# Antibody Fv design against a DUF3343 domain-containing protein

The target was a DUF3343 domain-containing protein from Eubacteriales.

Target sequence: MKNPSLMIFRSVTYAQRAGRALEKQGITTYMLRSQAILGGGSCSYALKVEPKQLERSLEILRQCQISVNGVYVLDRWGHYQKAQ

Starting Fv, numbered sequentially along each chain: VH: QVQLVQSGAEVKKPGASVKVSCKASGYDITKSITSWVRQAPGQGIEWMGWIYPKRRIINYAQKVQGRVTMTTDRSTSTAYMDLRSLRSDDTAVYYCARYGIIGPTRFRDDWTIDVWGQGTTVTVSS VL: DVVMTQSPLSLPVTLGQPASISCRSSQSVLDYYGNTWLNWFQQRPGQSPRRLIYKVSNRASGVPDRFSGSGSGTDFTLKISRVEAEDVGFYYCMQDVQLPITFGGGTKVEIK

All structures and outcomes described here were computational predictions, and none was verified by experiment.

## The light-chain loops

The first step, light Ile101→Phe in CDR3, ranked better than the starting design. The isoleucine had made no lasting contact, whereas the phenylalanine lay against target Trp77, probably because its larger ring could reach the indole. Light Tyr33 and Val97 also gained contacts, with target Pro51 and Arg76 respectively. This variant became the working design.

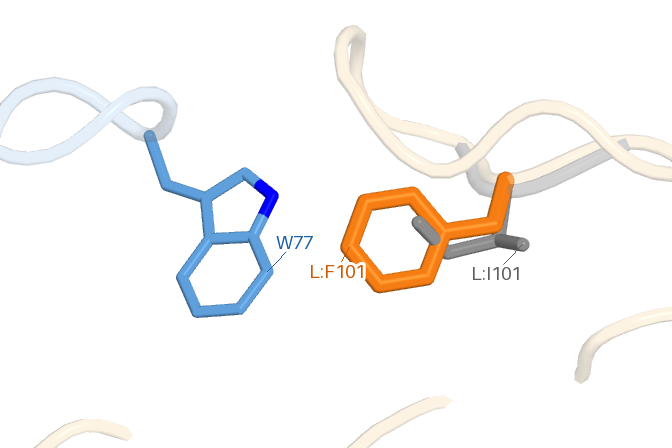
Light Ile101→Phe beside target Trp77, with the old binder laid onto the new pose, the old side chain in gray, the new in orange and target residues in blue. These views use one predicted model apiece and draw its polar contacts as dashes; the text goes by what most predictions agree on, which may be fewer bonds.

Light Tyr33→Arg, in CDR1, was predicted to be harmful and was dropped. The tyrosine had rested on target Pro51 and hydrogen-bonded to the backbone of target Leu74. The variant could not be placed reliably, suggesting that a flexible, charged chain was a poor replacement for the ring.

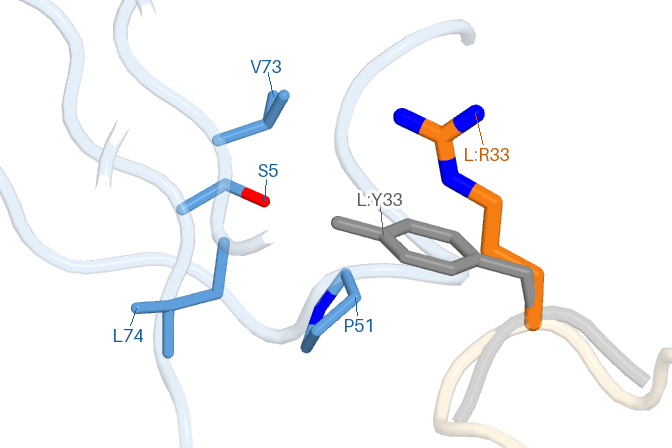
Light Tyr33→Arg, laid onto the earlier pose, with target Pro51, Val73 and Leu74.

With heavy Arg108→Gln, light Tyr33→His and light Val97→Trp, the design ranked far lower. Heavy Arg108 had only skimmed the target, while the light-chain residues had met target Pro51, Leu74 and Arg76. No dependable pose emerged, so the cause remained unclear, and all three substitutions were discarded.

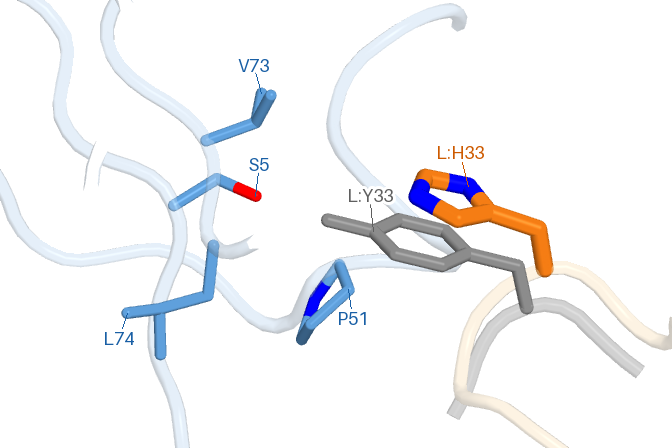
Light Tyr33→His, laid onto the earlier pose, with target Pro51, Val73 and Leu74.

## Heavy CDR3 and the light chain beside it

The modelled interface improved with heavy Asp109→Lys and Trp111→Thr, and both were retained. Heavy residue 109 stayed at the fringe of target Gln81. Heavy Thr111 gave up the tryptophan's contact with target Trp77 but kept the backbone hydrogen bond to target Arg76, which required no large side chain. These contacts did not explain the gain.

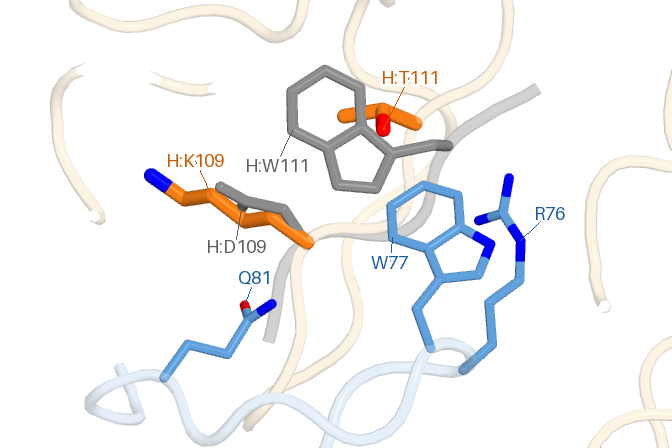
Heavy Trp111→Thr and Asp109→Lys with target Arg76, Trp77 and Gln81.

Heavy Asp110→Tyr ranked worse and was set aside. The aspartate had grazed target Arg76, whereas the tyrosine formed a backbone hydrogen bond to it and met target Trp77. Heavy Trp50 also gained contact with target His79, but heavy Arg106 lost its packing against target Glu55. In this setting, local gains may have come at a cost elsewhere in the loop.

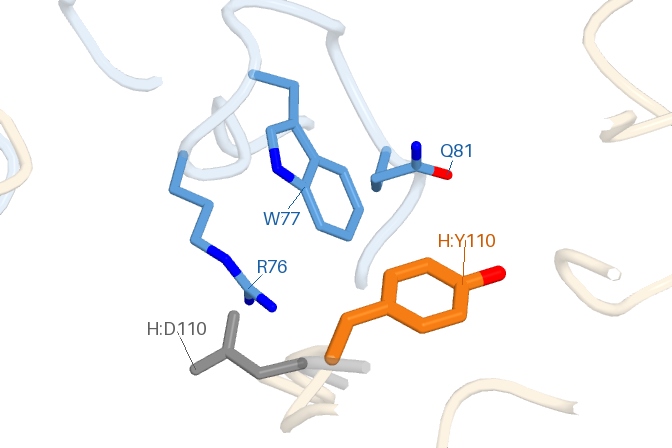
Heavy Asp110→Tyr with target Arg76, Trp77 and Gln81.

Combining heavy Tyr99→Trp, light Tyr32→Val and light Tyr33→Phe lowered the rank, leaving the working design unchanged. Heavy residue 99 still met target Trp77, but light Val32 no longer reached target Pro51, and light Phe33 lacked the hydroxyl to bond to the backbone of target Leu74. Heavy Phe107 also parted from target Val73. Any of these losses could have contributed.

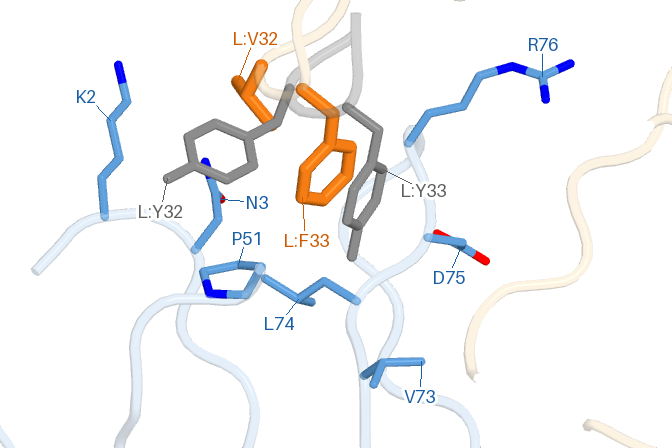
Light Tyr32→Val and Tyr33→Phe with target Asn3, Pro51 and Leu74.

Heavy Arg106→Pro, light Tyr32→Lys and light Asp96→Trp were together predicted to be very harmful, and were rejected. The variant had no reliable pose. It lacked the charges for the salt bridges from heavy Arg106 to target Glu55 and from light Asp96 to target Arg76, as well as the ring that had lain on target Pro51. Their separate costs could not be resolved.

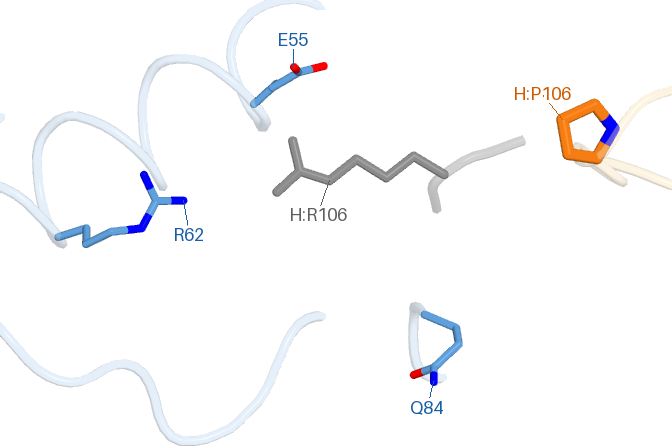
Heavy Arg106→Pro, laid onto the earlier pose, with target Glu55, Arg62 and Gln84.

The pair heavy Arg108→Leu and Asp110→Tyr ranked lower and was not adopted. The leucine settled against target Val73, where the arginine had only brushed target Leu74, but the tyrosine found no stable partner. Since this tyrosine had already been unfavorable alone in the same working design, it was the likelier cause.

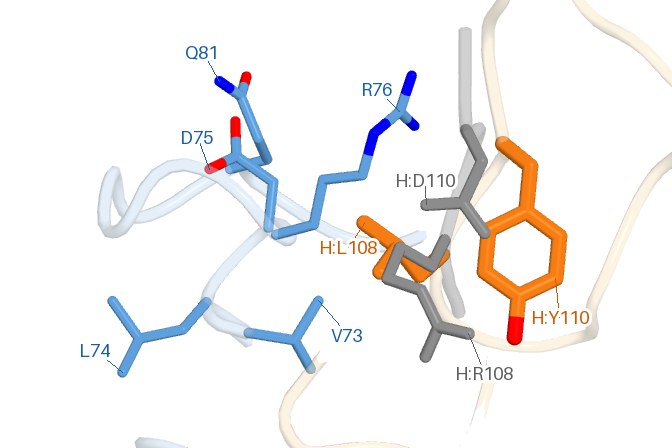
Heavy Arg108→Leu and Asp110→Tyr with target Val73, Arg76 and Gln81.

Heavy Tyr99→Met, Pro104→Lys and Arg108→Leu ranked higher, giving a new working design. Heavy Met99 preserved the contact with target Trp77, which light Leu99 now joined and heavy Ile33 left, while heavy residue 104 remained unengaged. Heavy Leu108 lay across target Val73, Asp75 and Gln81. A compact nonpolar side chain plausibly suited this strand surface, although its contribution was not isolated.

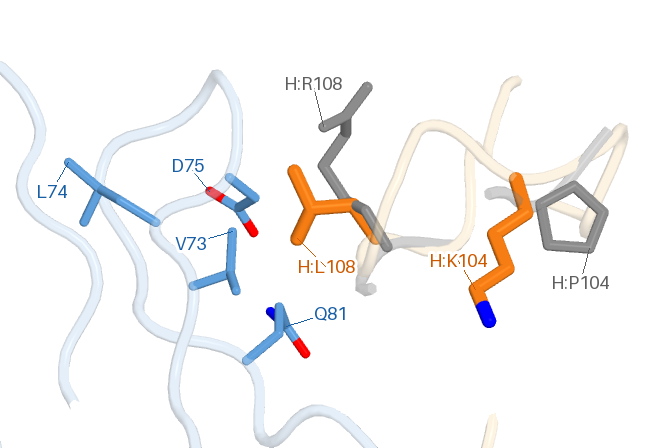
Heavy Arg108→Leu and Pro104→Lys with target Val73, Asp75 and Gln81.

The next step, heavy Lys104→Thr, heavy Asp110→Tyr and light Val97→Ala, was predicted to be helpful and was carried forward. Heavy Thr104 made no persistent contact, and the other two were marginal to target Arg76. Elsewhere, heavy Arg55 gained a salt bridge to target Asp75, perhaps through a shift in pose. Heavy Tyr110, previously part of lower-ranking variants, was thus at least tolerated among these new neighbors.

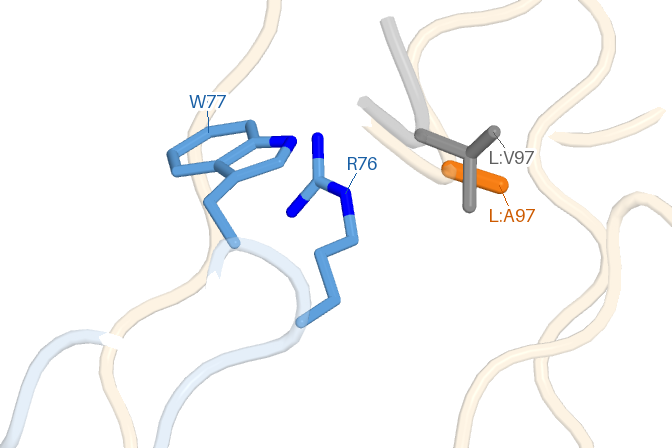
Light Val97→Ala with target Arg76 and Trp77.

## Around target Val73 to Trp77

The modelled interface deteriorated sharply with heavy Ile33→Thr, light Asp96→Phe and light Leu99→Val, none of which was kept. Heavy Ile33 had been peripheral to target Trp77, and light Leu99 had pressed against it. Light Asp96 had supplied a salt bridge to target Arg76 and backbone hydrogen bonds to both target residues. As before, a variant with an aromatic replacement for this aspartate could not be positioned confidently, which implicated the lost charge or added bulk without proving either.

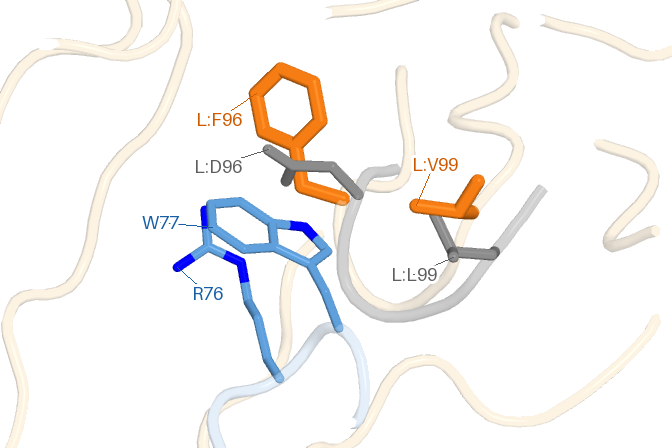
Light Asp96→Phe and Leu99→Val with target Arg76 and Trp77.

Heavy Trp50→Gly, heavy Tyr110→His and light Gln98→Arg also ranked far worse and were abandoned. The latter two positions had contributed little contact, but glycine removed a large CDR2 ring from beside target Trp77, probably the main loss. Heavy Ile33 and Trp47 now met that residue, while heavy Arg55 lost its bonds to target Asp75 and Tyr80.

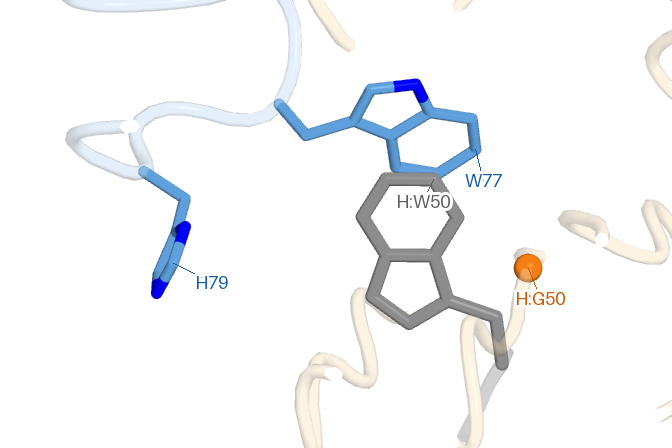
Heavy Trp50→Gly with target Trp77 and His79.

Introducing heavy Tyr110→Val, light Leu99→Val and light Phe101→Val lowered the rank, so the working design stood. Light Val99 still reached target Trp77, but light Val101 did not, echoing the original isoleucine and supporting the value of a ring there. Heavy Val110 made no regular contact, and the salt bridge from heavy Arg55 to target Asp75 again disappeared.

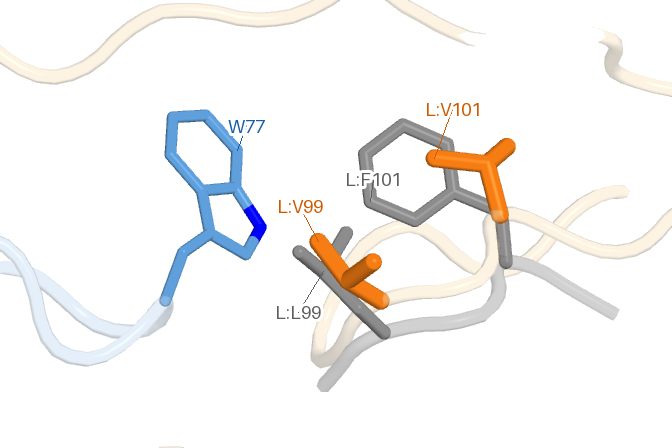
Light Leu99→Val and Phe101→Val with target Trp77.

Heavy Leu108→Lys, heavy Thr111→Asn and light Tyr33→Asn were predicted to be harmful and went no further. Heavy Lys108 kept target Val73 and bonded to the backbone of target Leu74, but left target Asp75 and Gln81. Heavy Asn111 preserved the backbone bond to target Arg76, while light Asn33 lost target Pro51 and Val73. Reduced nonpolar packing may have outweighed the new hydrogen bonding.

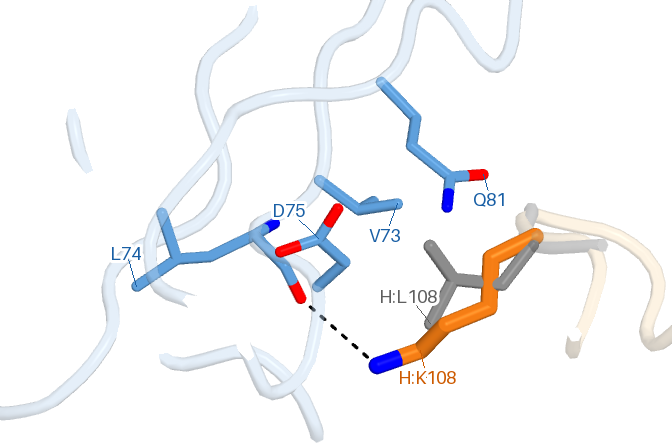
Heavy Leu108→Lys with target Val73, Leu74, Asp75 and Gln81.

## Heavy CDR2 and the interface rim

Heavy Tyr52→Asp, heavy Gly103→Lys and light Gln98→Lys ranked better and entered the working design. Neither heavy-chain position engaged the target consistently before or after, and light residue 98 stayed at the edge of target Trp77. Heavy Asn59 gained a hydrogen bond to target His79, so the benefit may have been indirect.

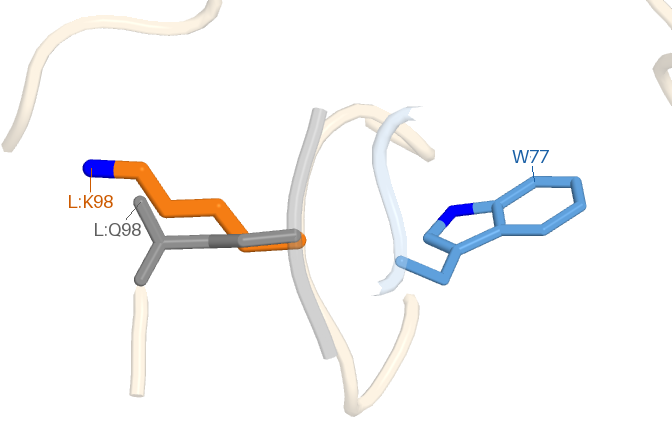
Light Gln98→Lys with target Trp77.

Heavy Arg55→Met ranked far lower and was not retained. The arginine had formed a salt bridge with target Asp75 and a hydrogen bond to the backbone of target Tyr80, whereas methionine merely grazed target Tyr80 and Gln81. Heavy Asn59 and Leu108 also lost contacts, and new ones from heavy Asp52 and Tyr110 did not compensate. This single substitution suggested that the charged, hydrogen-bonding guanidinium group helped hold the surrounding interface in place.

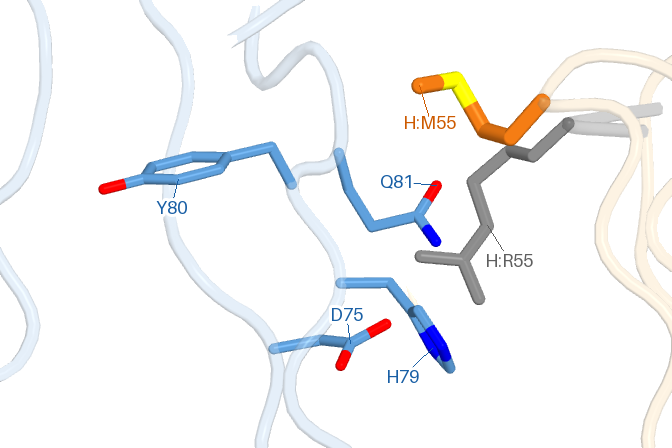
Heavy Arg55→Met with target Asp75, His79, Tyr80 and Gln81.

## The interface as a whole

The best design was the one completed by heavy Tyr52→Asp, heavy Gly103→Lys and light Gln98→Lys. It ranked far higher than the start, and its interface was predicted with confidence.

Final sequence: VH: QVQLVQSGAEVKKPGASVKVSCKASGYDITKSITSWVRQAPGQGIEWMGWIDPKRRIINYAQKVQGRVTMTTDRSTSTAYMDLRSLRSDDTAVYYCARMGIIKTTRFLKYTTIDVWGQGTTVTVSS VL: DVVMTQSPLSLPVTLGQPASISCRSSQSVLDYYGNTWLNWFQQRPGQSPRRLIYKVSNRASGVPDRFSGSGSGTDFTLKISRVEAEDVGFYYCMQDAKLPFTFGGGTKVEIK

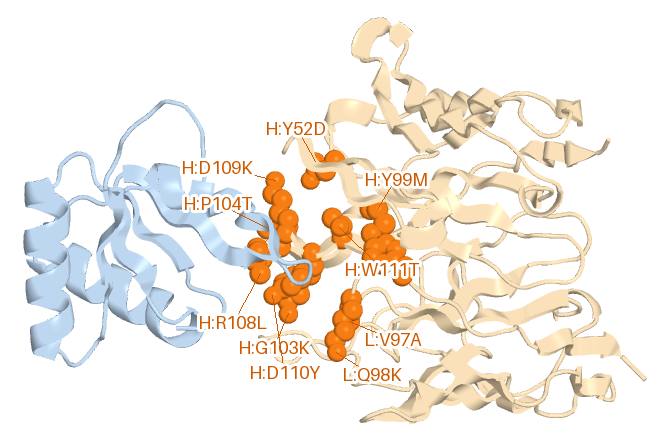
The final complex, with the target in pale blue, the binder in pale orange and side chains differing from the start as orange spheres.

The predictions favored enclosing target Trp77 with aromatic and aliphatic side chains, supplied by heavy Trp50 and Met99 and light Leu99 and Phe101. They also favored complementary charges: heavy Arg55 for target Asp75, light Asp96 for target Arg76 and heavy Arg106 for target Glu55. Single substitutions supported light Phe101, light Tyr33 and heavy Arg55, while the other preferences rested on contacts and combined substitutions.

Heavy Phe107, never varied, covered target Leu54, Glu55, Leu58, Val73 and Ala83, with nonpolar heavy Leu108 alongside. Light Tyr32 and Tyr33 provided rings for target Pro51, and heavy Asn59 a polar partner for target His79. Heavy residues 109 and 111 bonded through the backbone and tolerated quite different side chains.

The predictions argued against removing the paired charges, shrinking heavy Trp50 or light Phe101, and replacing light Tyr33, which was unfavorable in every variant tried. Heavy residue 110 depended on its context, and an added contact there did not ensure a higher rank.